Nanobody design against a Nocardioides TOBE domain-containing protein

Target, a TOBE domain-containing protein from unclassified Nocardioides (possibly one domain of it): RATGLLVTHDQSEALSLSDQVAVLRDGRLIQAGSPADVYLTPHDPELARFVGGATSLRGLAGSGRSATCALGPVTMTHPASADEVILVIRPDQVVLDPGGVEARVDEVSFYGHDAAIRLSVAGAALVARVAGPTAPAAGDHVRIGVRGAVHAYPAPVRD

Starting nanobody, numbered sequentially rather than by an antibody scheme: EVQLQESGGGLVQAGGSLRLSCAASGSTFKPTMMGWYRQAPGKQREVVAVINRTGDTNYVDSVKGRFTISRDNAKNTVYLQMNSLKPEDTAVYYCNVQLGVLVSDDEWGKGTLVTVSS

Computed backbone of the complex, before any changes:
Amino acid sequence: RATGLLVTHDQSEALSLSDQVAVLRDGRLIQAGSPADVYLTPHDPELARFVGGATSLRGLAGSGRSATCALGPVTMTHPASADEVILVIRPDQVVLDPGGVEARVDEVSFYGHDAAIRLSVAGAALVARVAGPTAPAAGDHVRIGVRGAVHAYPAPVRD
Amino acid sequence: EVQLQESGGGLVQAGGSLRLSCAASGSTFKPTMMGWYRQAPGKQREVVAVINRTGDTNYVDSVKGRFTISRDNAKNTVYLQMNSLKPEDTAVYYCNVQLGVLVSDDEWGKGTLVTVSS
């Protein structure tokens, strides 16, 4: 049996076809592990965006694992070491929530069991992944929030 | 481009109170997060309090119970009620607004000086 090496810039291909994934940036190894490890526990926000299409938002960490951001209160996977954080939110963590932030549905890509919805929130675009049968229609106004624990990284020091 | 107008700073005796306000105007923006930061002489600017569009708030520990942030979404105005002021609260206070959920770009006010005498 032969061991193969696949080199690709297509994250879907890498995650679906490999037992092990290695992510390089500027020729340096940034993270290696199973597809699940790289997707669910990325080492930095740039990797999270590249692998999973995650959105980065600034937030203020509170006590314990709590934080406050533009999309509402969120729970971090671990307590933060800094007051300001970069919160990394995957599309599958953006949910329809009657108590959440107002958003307009710009586009719906229906895949059957799930759908990707492109949203406008205060003039900014973001993507949510929802169950297909519950997907809203383009032009709808919805409310969104964040579900599940999100990764947080120390925010850069401000001038 | 968003323009920020801060007011309410000044000189106050320790134990006193001040209320800062900051109105955001210009363009078609709608701030998602508004906040107050402060910078004491020779120190880095630090966050004080934030509030999002739905009214969720958070504070750094040093001001909890003494400061209250609030906002008026119709006027795009954020307020900071500062009670039980201490000399260590002396700083230039800056208003900050985030213009969207995906954008790390934010806008800063020019700052208003708060001096707390002992």

All structures and binding effects here were computed, not measured, and may be mistaken.

1. Asp56→Gly removed a CDR2 side chain that only grazed the target's Thr68, Gly72 and Pro73. The variant ranked far worse than the starting design and could not be placed reliably on the target. Such light contacts do not explain the drop; glycine may have made CDR2 too flexible.

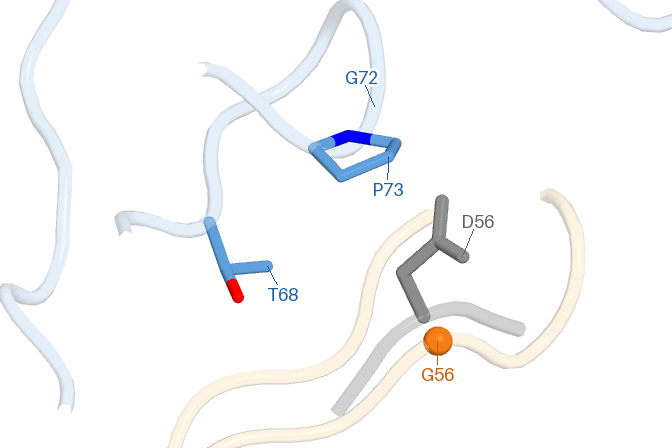
Asp56→Gly near the target's Thr68, Gly72 and Pro73, with the old side chain gray, the new one orange and target residues blue. Throughout, dashed lines are the polar contacts of just the one model drawn; the discussion ignores those that don't recur across predictions.

2. Val101→Leu lengthened a CDR3 side chain that rested on the target's Leu57 and Val121. It was predicted to be advantageous and gave the new working design. Leucine kept Leu57 and reached Ala124 and Leu126 in place of Val121, while the binder's Val103 gained contact with the target's Arg58. The longer side chain probably filled this hydrophobic patch of strand residues better.

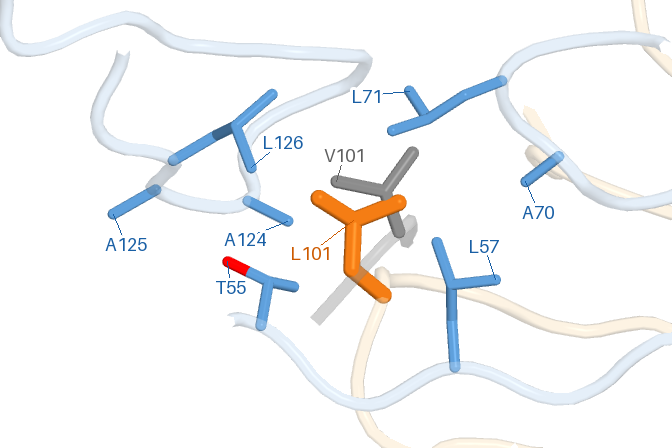
Val101→Leu with the target's Leu57, Ala70, Ala124 and Leu126.

3. Asn58→Leu replaced a CDR2 residue that lay against the target's Leu60 and Thr68, hydrogen bonding to Thr68 and to the Leu60 backbone. The mutation was computed to be highly unfavorable, and no dependable pose emerged. Leucine is similar in size but its side chain cannot hydrogen bond, which was the likely problem.

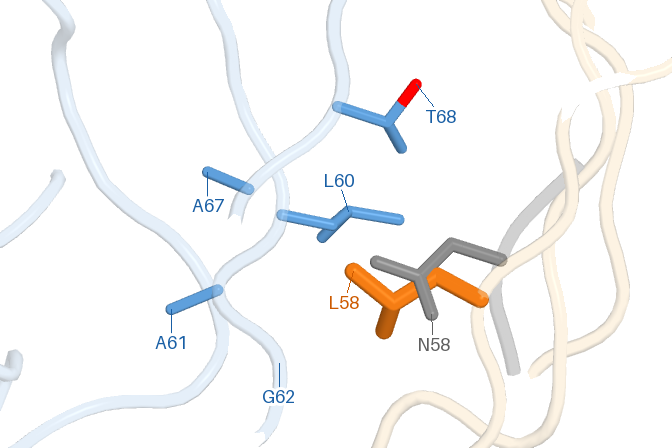
Asn58→Leu beside the target's Leu60, Ala67 and Thr68.

4. Asp56→Glu/Thr57→Ile/Asn58→Ser/Leu99→Ile changed the hydrogen-bonding Asn58, its two CDR2 neighbors at the edge of the target's Thr68, and a CDR3 residue that brushed the target's Ala122. This variant ranked much lower. Glu56 settled against the target's Gly72 and Pro73, and both isoleucines stayed marginal. Ser58 kept the bond to Thr68 but not the one to the Leu60 backbone, and the binder's Thr54 left the target's Val101. No single mutation could be blamed.

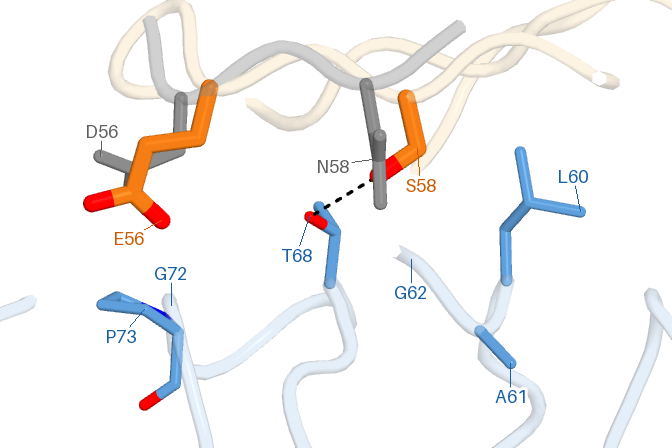
Asn58→Ser and Asp56→Glu with the target's Leu60, Thr68, Gly72 and Pro73.

5. Leu99→Phe put an aromatic ring in CDR3 where leucine had just skimmed the target's Ala122. It was predicted to be tolerated, with no real gain, and was not kept. The ring was equally peripheral, so its extra surface apparently found nothing to cover.

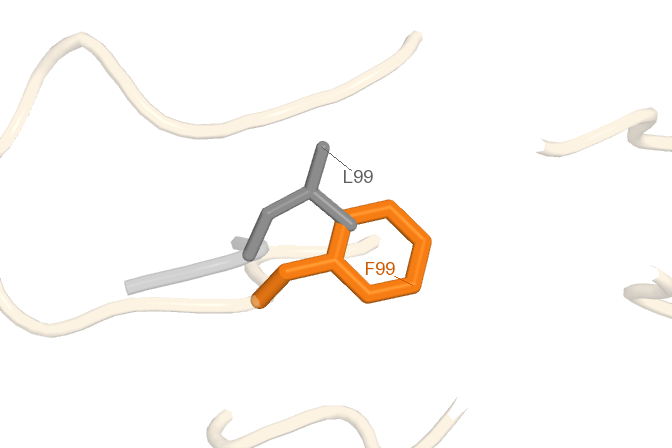
Leu99→Phe, with no target residue near enough to be drawn.

6. Val103→Ile enlarged a CDR3 residue lying on the target's Leu57, Arg58 and Ile86. The variant ranked level with the working design, which was retained. Isoleucine held Leu57 and Ile86 but not Arg58, suggesting that the added carbon brought no useful packing.

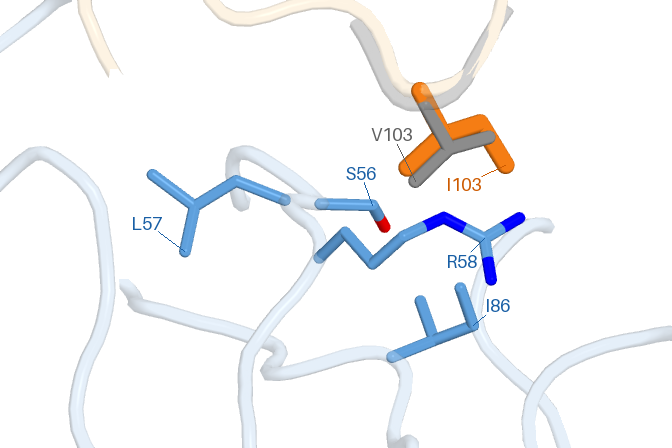
Val103→Ile against the target's Ser56, Leu57, Arg58 and Ile86.

7. Val50→Ile/Tyr59→Thr/Asn96→Ser/Asp106→Leu altered both CDR2 and CDR3. Val50 sat on the target's Leu60 and Tyr59 grazed it, while Asn96 brushed the target's Arg158 and Asp106 formed a salt bridge with it. The combination ranked worse. Ile50 added contact with Thr68, Thr59 stayed marginal and Ser96 made no lasting contact. Leu106 lay against the target's Arg58 and Arg158 without balancing their charge, a plausible cost that this variant did not isolate.

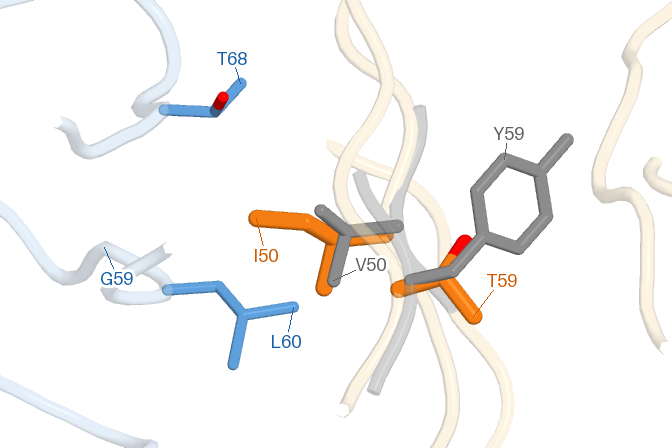
Val50→Ile and Tyr59→Thr near the target's Gly59, Leu60 and Thr68.

8. Thr32→Asn/Asp56→Arg/Asn96→Asp/Asp106→Asn changed the salt-bridging Asp106 and three peripheral residues, including CDR1's Thr32 beside the target's Ala70, Val121 and Ala122. The set was predicted to be severely damaging, and its placement on the target was uncertain. Neutralizing position 106 may have mattered, as may reversing the charge at 56, but their effects could not be separated.

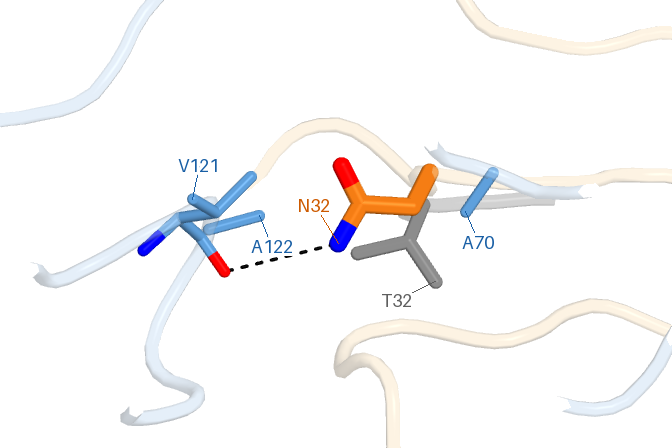
Thr32→Asn near the target's Ala70, Val121 and Ala122.

9. Thr32→Val/Met33→Leu changed adjacent CDR1 residues: Thr32 lightly touched the target's Ala70, Val121 and Ala122, and Met33 covered its Cys69 and Ala70. The pair was computed to be neutral and was not adopted. Val32 now rested on Ala70 and Leu33 on Cys69 alone, so the same small loop residues stayed covered.

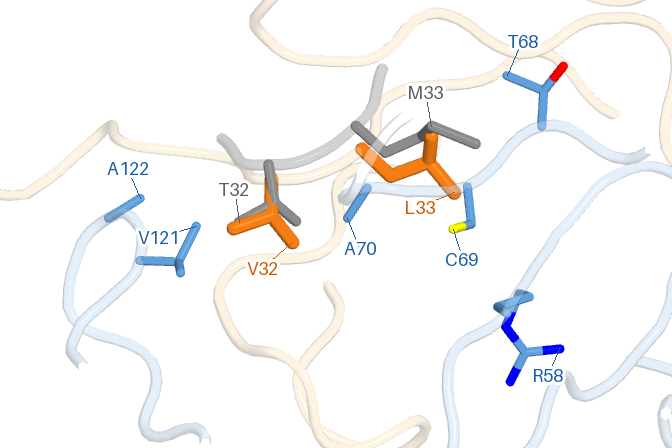
Met33→Leu and Thr32→Val with the target's Cys69, Ala70, Val121 and Ala122.

10. Asn96→Leu made a CDR3 residue at the fringe of the target's Arg158 hydrophobic. It ranked lower than the working design. Leucine only grazed the target's Arg58. Elsewhere, the binder's Leu101 picked up the target's Val121, but its Val47 and Thr54 lost the target's Glu84 and Val101, respectively. A nonpolar group near two arginines may have shifted the fit.

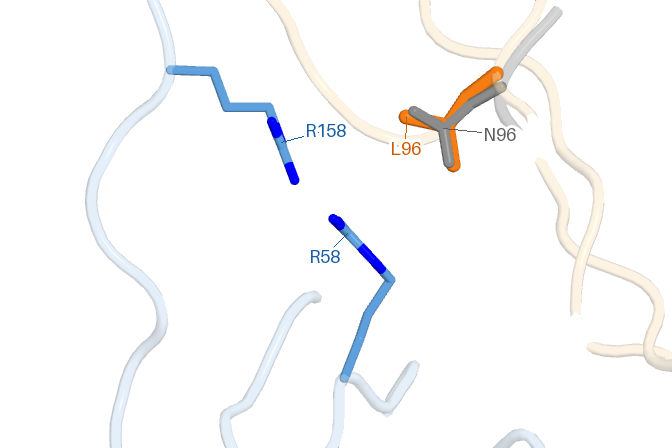
Asn96→Leu near the target's Arg58 and Arg158.

11. Lys30→Asn/Thr54→Leu changed a CDR1 residue that brushed the target's Ala122 and a CDR2 residue that lay on the target's Val101. The result ranked better and became the working design. Asn30 remained marginal, whereas Leu54 covered the target's Gly100 as well as Val101. Broader nonpolar contact was a likely contributor, although neither mutation was tested alone.

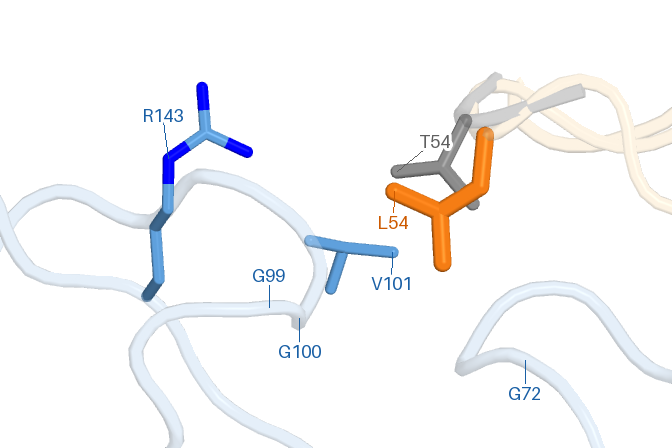
Thr54→Leu with the target's Gly99, Gly100, Val101 and Arg143.

12. Met33→Leu/Asn58→Asp/Val103→Leu/Asp106→Glu made conservative changes at established contacts: Met33 on the target's Cys69, Asn58 on Leu60 and Thr68, Val103 on Leu57, Arg58 and Ile86, and Asp106 on Arg158. The variant was computed to be favorable, and all four mutations were carried forward. Leu33 stayed on Cys69, and Asp58 kept the Thr68 hydrogen bond but not the one to the Leu60 backbone. Leu103 also reached Ser56, Glu106 preserved the salt bridge, and framework Val47 gained the target's Asp83. Wider packing with the key polar contacts retained may explain the gain, which belonged to the set as a whole.

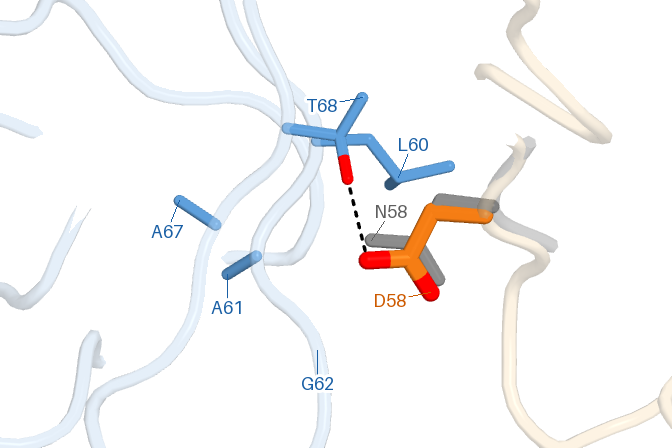
Asn58→Asp beside the target's Leu60, Ala67 and Thr68.

13. Thr32→Ala/Leu33→Ile/Leu101→Phe/Leu103→Phe changed the CDR1 pair by the target's Cys69 and Ala70 and enlarged both CDR3 leucines flanking its Leu57. It ranked worse. Ala32 and Ile33 both met Ala70, and Phe101 spread further and formed a backbone hydrogen bond with the target's Arg58. Phe103 left Ser56 and Leu57 for Glu84 and the Ala155 to Arg158 stretch. Framework residues Gln44, Arg45 and Val47 lost their contacts with the target's Val157, Arg158 and Asp83, so the rings may have nudged the binder out of position despite touching more.

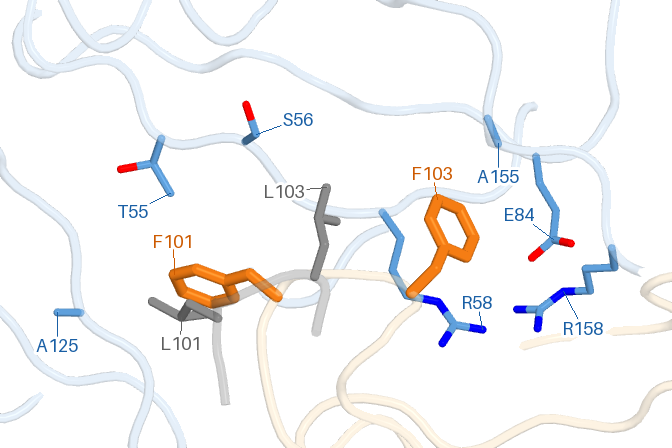
Leu101→Phe and Leu103→Phe with the target's Thr55, Arg58, Glu84 and Arg158.

14. Asp56→Pro/Leu103→Gly replaced the peripheral CDR2 aspartate and the leucine lying across the target's Ser56, Leu57, Arg58 and Ile86. The pair was predicted to be damaging. Pro56 met the target's Pro73, and CDR2 gained hydrogen bonds to the target's backbone, but Gly103 had no stable contact and the framework lost some packing on the target's Arg158 and Asp83. Uncovering the hydrophobic patch was a likely cost, though proline may have contributed.

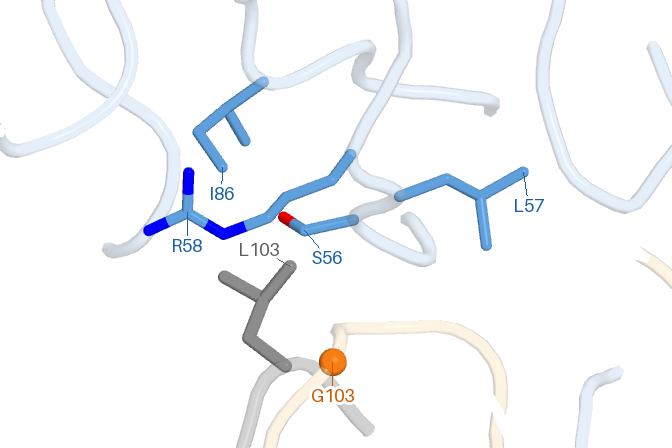
Leu103→Gly facing the target's Ser56, Leu57, Arg58 and Ile86.

15. Asp58→Leu/Gly100→Leu replaced the hydrogen-bond partner of the target's Thr68 and a CDR3 glycine that grazed the target's Ala124. This variant ranked far lower. Leu58 touched Leu60, Gly62, Ala67 and Thr68 but made no hydrogen bond, and Leu100 stayed at the rim. Together with variant 3, this suggested that packing could not replace a polar group at 58.

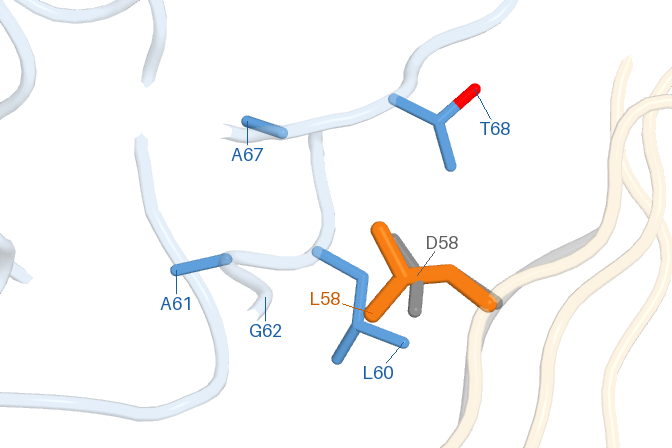
Asp58→Leu beside the target's Leu60, Gly62, Ala67 and Thr68.

16. Glu106→Gln removed the charge, while keeping the shape, of the residue paired with the target's Arg158. It was computed to be strongly unfavorable, leaving no trustworthy pose. This lone mutation pointed to the negative charge itself as important, consistent with the leucine and asparagine variants at 106.

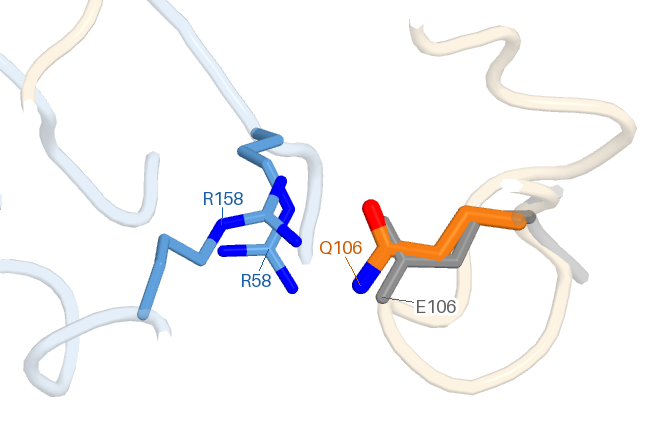
Glu106→Gln, overlaid on the working design's pose, with the target's Arg58 and Arg158.

17. Thr32→Val/Met34→Thr/Gly100→Ser/Leu102→Arg changed two residues that skimmed the target (Thr32 at Ala70 and Ala122, Gly100 at Ala124) and two with no consistent contact. The variant ranked about the same and was not kept. Val32 settled on Ala70, Thr34 stayed clear and Ser100 remained marginal. Arg102 took up the contact with the target's Ala124 that Leu101 lost, so the changes may have balanced out.

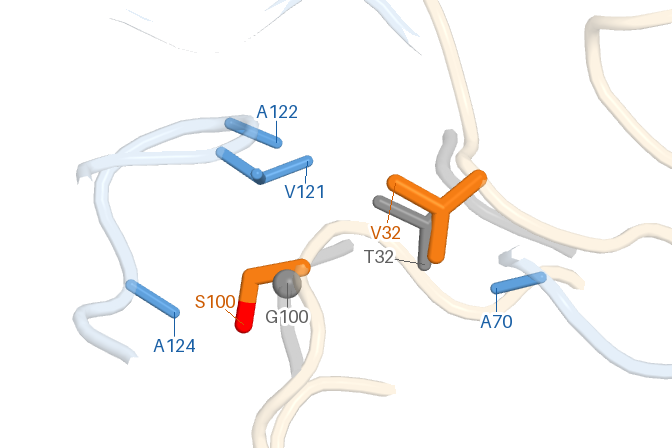
Thr32→Val and Gly100→Ser near the target's Ala70, Val121, Ala122 and Ala124.

The best design overall was variant 12, carrying Lys30→Asn/Met33→Leu/Thr54→Leu/Asn58→Asp/Val101→Leu/Val103→Leu/Asp106→Glu. It ranked far better than the starting nanobody, and its interface was predicted with confidence.

Final sequence: EVQLQESGGGLVQAGGSLRLSCAASGSTFNPTLMGWYRQAPGKQREVVAVINRLGDTDYVDSVKGRFTISRDNAKNTVYLQMNSLKPEDTAVYYCNVQLGLLLSDEEWGKGTLVTVSS

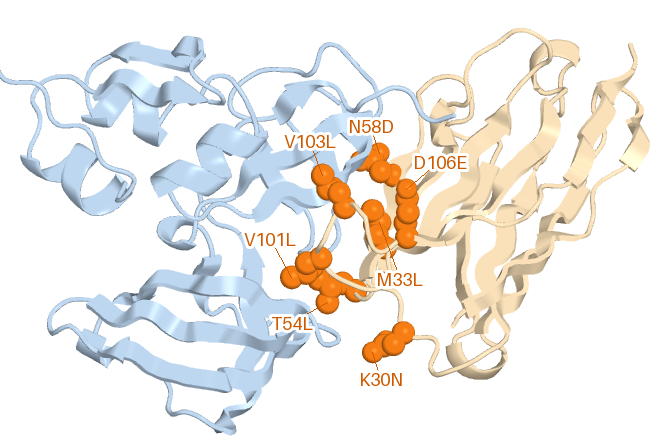
The final complex, with the target pale blue, the binder pale orange and the side chains that differ from the start as orange spheres.

Against this target, the predictions favored an acid at binder position 106, paired with the target's Arg158, and a hydrogen-bonding Asn or Asp at 58, facing its Thr68. They favored leucine at 101 for the target's Leu57, Val121, Ala124 and Leu126, and a medium aliphatic side chain at 103 for Leu57 and Ile86. Leucine at 54, over the target's Gly100 and Val101, and Met or Leu at 33, on Cys69, also fitted.

The binder's framework carried part of the interface and was never varied. Tyr37 hydrogen bonded to the target's Glu84 and Arg158, Gln44, Arg45 and Trp108 met its Val157 and Arg158, and Val47 and Val60 covered the area around Leu60, Asp83 and Glu84.

The predictions argued against a neutral residue at 106, leucine at 58 or 96, and glycine at 56, where every variant lacking the aspartate ranked lower despite its light contacts. Paired phenylalanines at 101 and 103, and glycine at 103, were also disfavored, though only in combination with other mutations. Changes at rim positions 32, 99 and 100 brought no predicted gain.